# A nanobody against a DUF4304 protein

A loop tryptophan, with a broad ring suited to nonpolar contact, stands out at this site on the DUF4304 domain-containing protein of Sphingomonas sp. LM7. Structures and binding outcomes alike were predicted by computer, and none was measured.

Target sequence: MESKFKQVLAATSTTLKAAGFTKRGTSFRRKYDDNIAIIDFQKSTDNSAQALKFTINLGVISSKLLSRWDPEKLPSKQTVWEAPLRERIGTLAYGEDRWWTVTSNEPVSAIENEVTNLIETCAVPFLDQHQSDNALIAMWKRGNSPGLTEGQRVRNLSLLEGAN

Starting nanobody: QVQLQESGGGLVQAGGSLRLSCAASGTSSGIDFFGWYRQAPGKEREFVAAIIFGILIFYADSVKGRFTISRDNAKNTVYLQMNSLKPEDTAVYYCAVEDPKYNGPNDQEYWGQGTQVTVSS

Here is the predicted structure of the unmutated complex.
């Protein structure tokens, strides 16, 4: 199953490299105006010898916000879990969480095709739209804050606008 | 469950001072994040100040140099000292704590009921 999971990563790699992402382990990262977009392949902790489950997390790290929040942290060292914008690909594409199961008994081509399509049509366009600080500020001003509580949204907005 | 109680609000003339308190109680054993927020009538809630792990302190630009956040760990209480108050500071002031969740986007937060601050000119 690990080799089939790596096939899924490889199948998406051409599209993601063309969109400016570089692969680091099971994550793909793209820098734009000092910010970092992340596409993170997350394996379930509930795997077996016969089945591996995974999902995909999207994130944007703002370098200005991070320096205001924790000046000792480097943007390149943060994971999607520290990102002030966080979204699951299934929620983005289908309105509900989506996990894929890779089994030793089945070909992985259907999963590769679905995942590649979601990355091209949903994930990359979403990150393109939200990777800038101005896009984050605009989204938070509208009350839209994937991955954040209301307090986090209000605080992050104040800190990021104040960094100007 | 964490319960928060704000106190110390009131009416004060411009240029005056007030000290707000936020006492935390309940089952939480490790509250590491306290924040102050405020909301004026007809406006959205806005960030005022935060203290994290008792050492990291942040202020909104509109209150820097006038407000000071501090924490008394023995009383599990956070304070907001508000000096040089302006009519623009008139709002209901809320304290909040955060309880982050791992491996997901669903952090939890808890809010107090609020305390009114009114600054007259």

Numbering runs sequentially along each chain, without an antibody scheme. The starting nanobody met that tryptophan, Trp69, with CDR1 and CDR2. Its framework lay against the target helix bearing Gly151, Val154 and Arg155, while CDR3 made polar contacts around the target's Thr149 and Gln152.

## Glutamine in place of Gly104

With glutamine in place of Gly104 in CDR3, predicted binding was improved, and the variant became the current lead. Glycine had grazed the target's Arg86, and glutamine only brushed Trp81 and Arg88. However, the backbone of binder Tyr102 and Asn103 gained hydrogen bonds to target Trp81 and Gln42, respectively. Replacing flexible glycine may have settled the loop, outweighing contacts lost by binder Phe33 and Asp61.

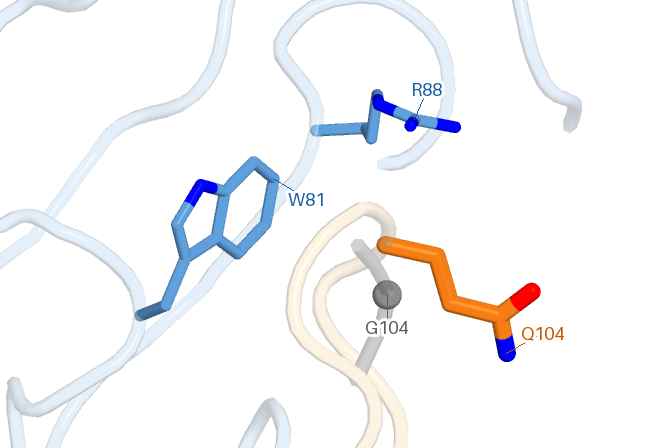
Glutamine in place of Gly104 near target Trp81 and Arg88, with the old side chain gray, the new one orange and target residues blue. Dashes in these pictures mark polar contacts in a single prediction; the text goes by what most predictions agree on, which may be fewer bonds.

## Histidine in place of Asp107

Histidine in place of Asp107 in CDR3 made the modelled interaction much weaker. Aspartate had formed a salt bridge with the target's Arg86 and a hydrogen bond with Gln152. Histidine, larger and usually neutral, merely rested against target Thr149, and the loop's newly gained backbone bonds disappeared.

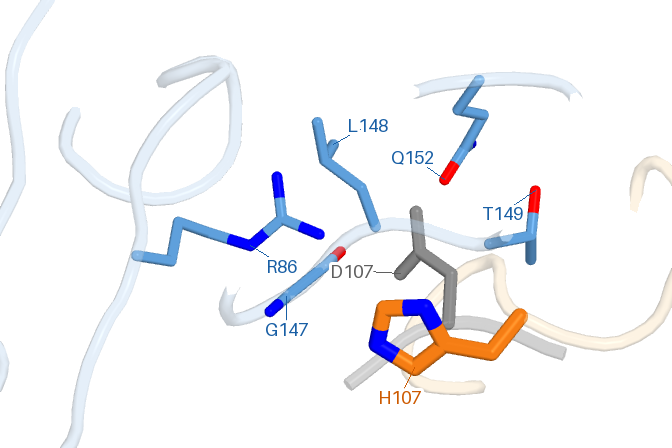
Histidine in place of Asp107, with target Arg86, Thr149 and Gln152.

## Methionine in place of Leu56

Methionine in place of Leu56 in CDR2 left predicted binding essentially unchanged. Both nonpolar side chains only skimmed the target's Trp69 and Asp70, so the exchange probably had little to act on.

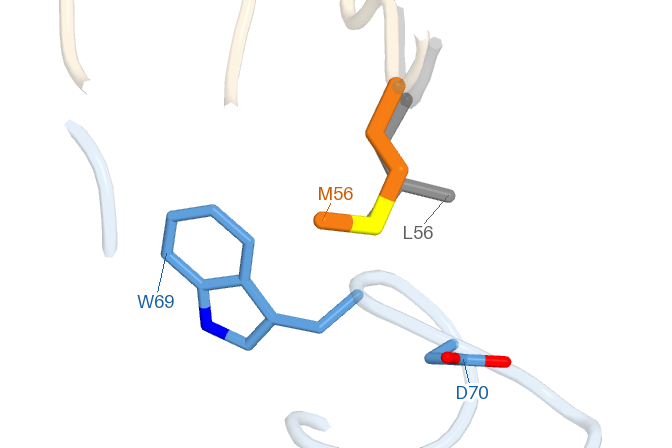
Methionine in place of Leu56, with target Trp69 and Asp70.

## Asparagine in place of Glu109

Asparagine in place of Glu109 in CDR3 was computed to be highly unfavorable. Glutamate had hydrogen-bonded to the target's Thr149 and the backbone of Glu150 and Gly151. These two begin a helix, where free backbone NH groups welcome a negative charge. Losing that charge may explain the result, but the variant had no reliable pose to inspect.

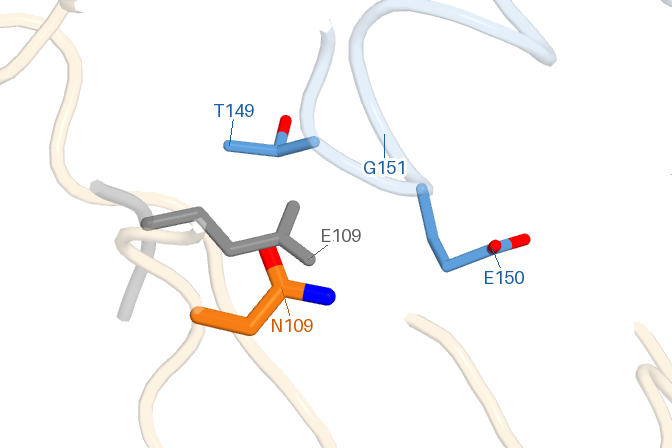
Asparagine in place of Glu109, with target Thr149, Glu150 and Gly151.

## Aspartate in place of Glu109

With aspartate in place of Glu109, the modelled interaction held about steady, and the lead kept glutamate. The shorter acid gave up the target's Glu150 but retained the hydrogen bonds to Thr149 and the Gly151 backbone. Since aspartate resembles asparagine in size, charge appeared to matter more than reach.

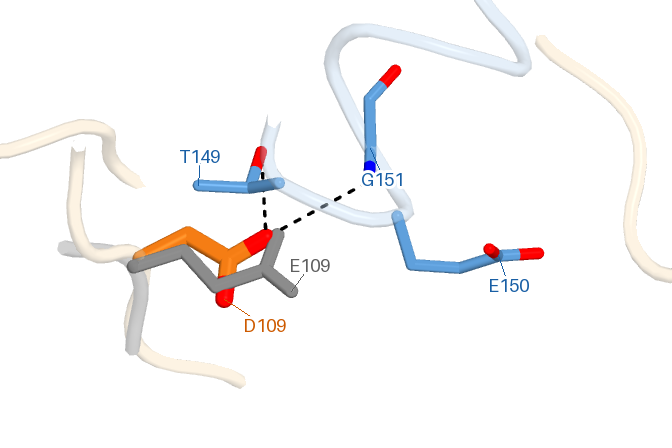
Aspartate in place of Glu109, with target Thr149, Glu150 and Gly151.

## Glutamine in place of Asp107

The nanobody with glutamine in place of Asp107 was predicted to bind far more weakly. The hydrogen bond to the target's Gln152 survived, but the Arg86 salt bridge did not. The pose shifted, and binder Tyr102 and Asn103 lost their backbone bonds. A neutral hydrogen-bonding group seemed a poor substitute for the charge.

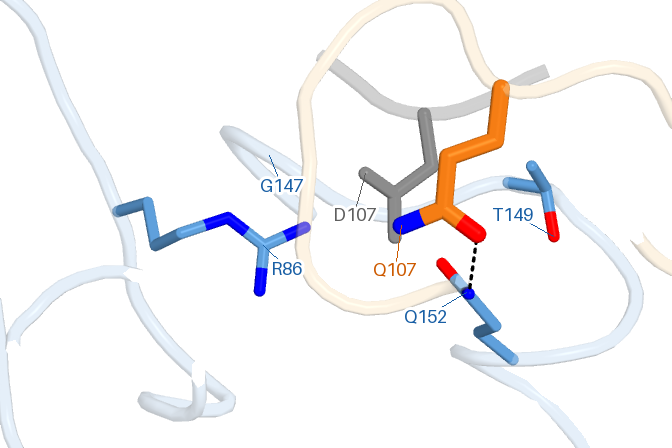
Glutamine in place of Asp107, with target Arg86 and Gln152.

## Tyrosine in place of Phe58

Tyrosine in place of Phe58 in CDR2 made no appreciable difference to predicted binding and was not retained. Both rings lay against the target's Trp69, and tyrosine added a hydrogen bond to its backbone. That bond may only have repaid the cost of stripping water from the hydroxyl.

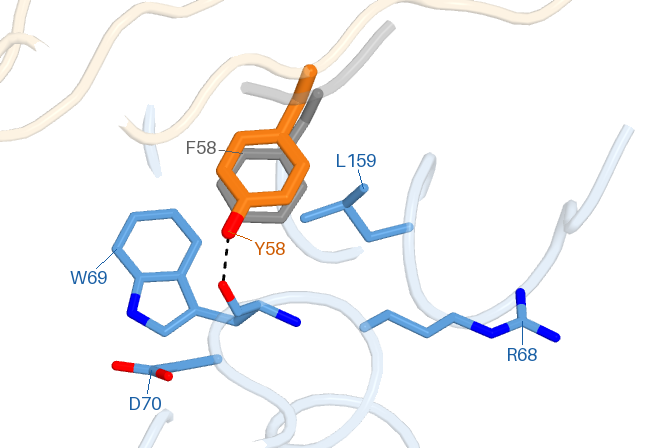
Tyrosine in place of Phe58, with target Arg68, Trp69, Asp70 and Leu159.

## Tyrosine in place of Asp107

Tyrosine in place of Asp107 reduced predicted binding. The ring packed against the target's Arg86 and Gln152 without aspartate's salt bridge or hydrogen bond, and binder Pro105 moved to other partners. Packing may have softened the loss, but every replacement tried here removed the charge and fared worse.

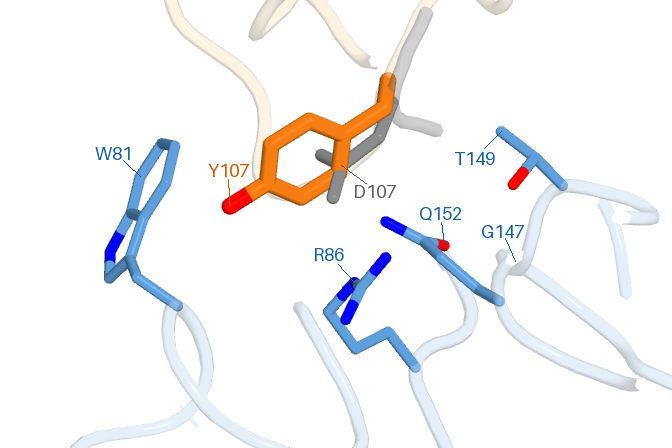
Tyrosine in place of Asp107, with target Trp81, Arg86 and Gln152.

## Aspartate in place of Pro105

The modelled interaction got weaker with aspartate in place of Pro105 in CDR3. Proline had lain along the target strand from Arg86 to Arg88, its backbone hydrogen-bonded to Arg86. Despite those arginines, aspartate found no lasting partner, and binder Tyr102 and Asn103 lost their backbone bonds. Proline's rigid ring probably helped shape the loop.

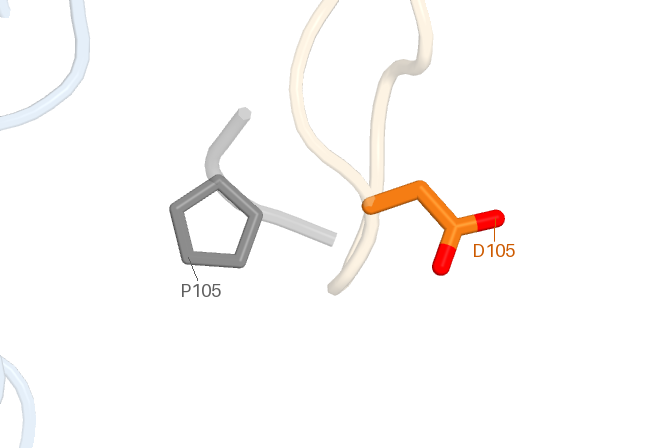
Aspartate in place of Pro105, with the old binder laid onto the new pose and no target residue close enough to draw.

## Lysine in place of Glu98

Lysine in place of Glu98 in CDR3 sharply reduced predicted binding. Glutamate had made a salt bridge with the target's Arg155 and a hydrogen bond with Gln152. Lysine plausibly brought repulsion from that arginine, although no dependable pose emerged to show it.

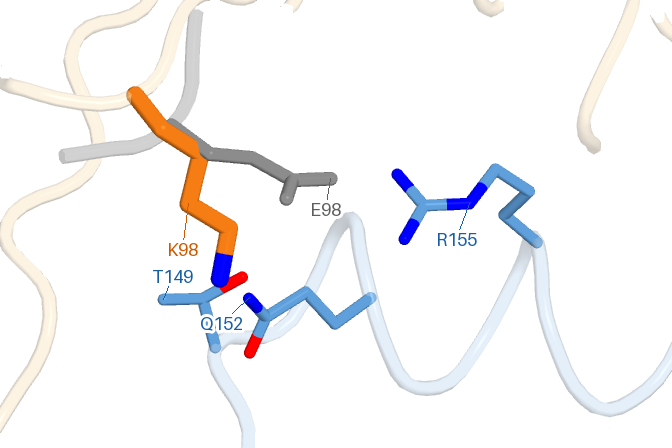
Lysine in place of Glu98, laid onto the earlier design's pose, with target Thr149, Gln152 and Arg155.

## Phenylalanine in place of Leu56 and glutamine in place of Glu98

Together, phenylalanine in place of Leu56 and glutamine in place of Glu98 were computed to be favorable, and both entered the current lead. Phenylalanine, much like leucine, only grazed the target's Asp70. Glutamine exchanged the Arg155 salt bridge for a hydrogen bond and packed against target Thr149 and Gln152. Neither replacement was tested alone, so neither could be credited, but position 98 evidently did not require an acid.

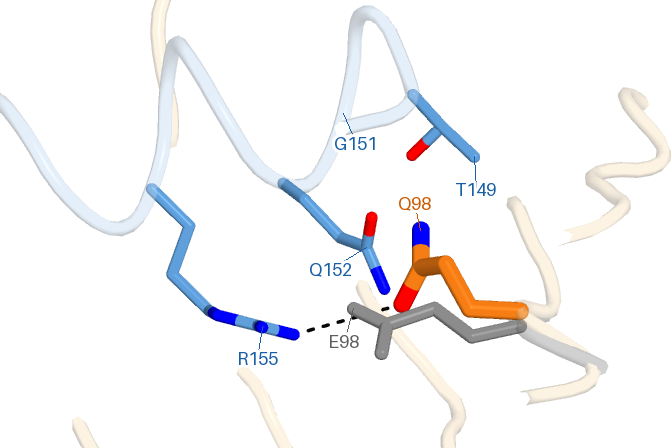
Glutamine in place of Glu98, with target Thr149, Gln152 and Arg155.

## Arginine in place of Phe33

Predicted binding stayed about level with arginine in place of Phe33 in CDR1, and phenylalanine was kept. Its ring had by then only a glancing contact with the target's Trp69, and arginine made no persistent contact. Backbone bonds in CDR3 changed partners without apparent net effect.

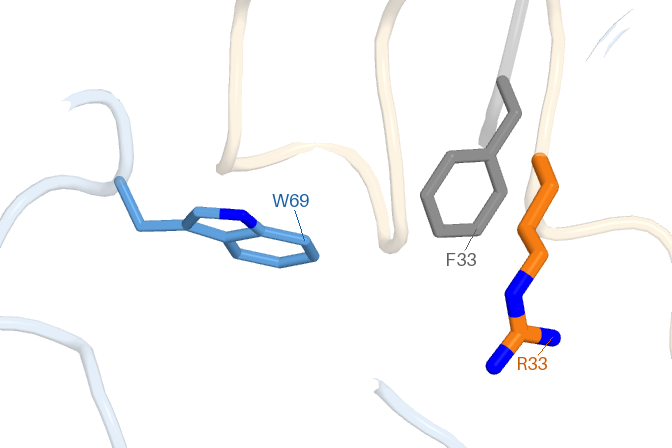
Arginine in place of Phe33, with target Trp69.

## Histidine in place of Gln108

Histidine in place of Gln108 in CDR3 was computed to be strongly unfavorable. Glutamine had only brushed the target's Thr149, and histidine found no regular partner, so direct contacts did not explain the loss. An indirect effect on the loop was possible, since binder Tyr102, Asn103 and Pro105 all lost contacts.

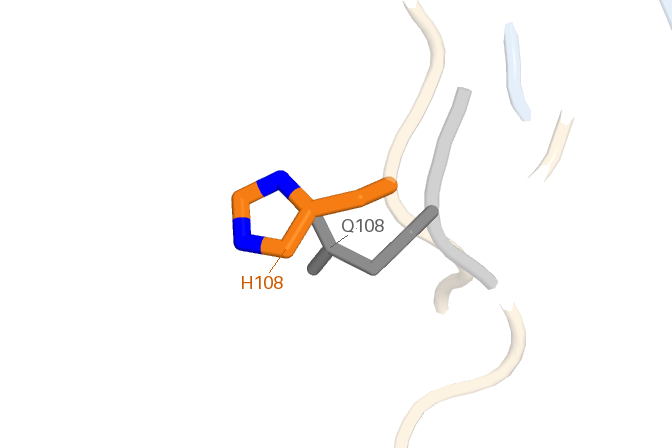
Histidine in place of Gln108, with no target residue close enough to draw.

## Alanine in place of Phe58

Alanine in place of Phe58 was predicted to bind more tightly and joined the current lead. Like the ring before it, the methyl group touched the target's Trp69 and Leu159. Binder Ala50 now met Trp69, Phe56 reached target Pro71, and Ile57 formed a backbone-to-backbone hydrogen bond with target Asp70. Removing bulk, which tyrosine had preserved, probably let CDR2 settle closer, although CDR3 lost some backbone bonds.

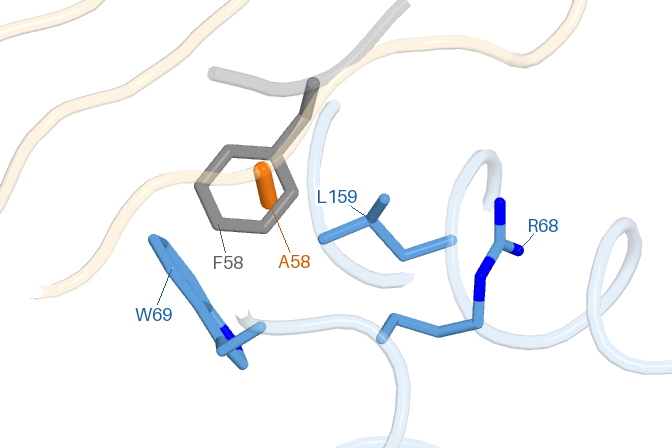
Alanine in place of Phe58, with target Arg68, Trp69 and Leu159.

## Glutamine in place of Ala50

Glutamine in place of Ala50 in CDR2 weakened the modelled interaction. It kept alanine's contact with the target's Trp69 and added a hydrogen bond to Arg155. Yet binder Phe56 left target Pro71, and Ile57 lost its backbone bond to target Asp70. The longer side chain may have disturbed the close fit of CDR2.

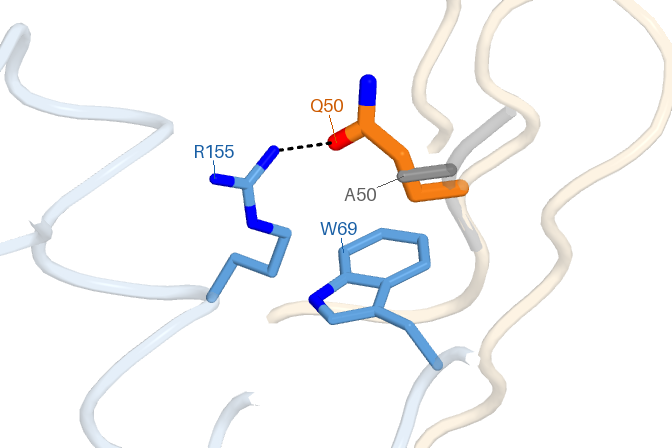
Glutamine in place of Ala50, with target Trp69 and Arg155.

## The resulting design

The best design carried Phe56, Ala58, Gln98 and Gln104. It was predicted to bind far more tightly than the starting nanobody, with a confidently modelled interface.

Final nanobody: QVQLQESGGGLVQAGGSLRLSCAASGTSSGIDFFGWYRQAPGKEREFVAAIIFGIFIAYADSVKGRFTISRDNAKNTVYLQMNSLKPEDTAVYYCAVQDPKYNQPNDQEYWGQGTQVTVSS

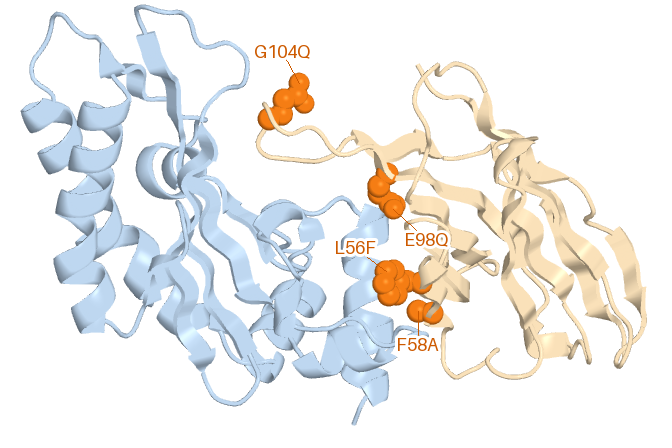
The whole final complex, with the target pale blue, the binder pale orange and side chains differing from the start as orange spheres.

## What the target wants from a binder

The predictions favored two acids in CDR3: aspartate at 107, facing the target's Arg86 and Gln152, and glutamate or aspartate at 109, facing Thr149 and the start of the helix. They also favored proline at 105 and glutamine at 104 and 108, probably for loop shape. Binder position 98 accepted glutamate or glutamine, the latter tested only alongside Phe56.

Around the target's Trp69, the predictions favored alanine at binder positions 50 and 58, which apparently let the CDR2 backbone pair with the target loop. Binder Tyr37, Phe47 and Trp111 covered the target helix, while Ile52 and Tyr102 lay against target Trp69 and Trp81, respectively, though none was varied.

The changes to avoid, by these predictions, were removing either acid, placing lysine near the target's Arg155, and adding bulk at binder position 50 or 58, even when it brought a new hydrogen bond.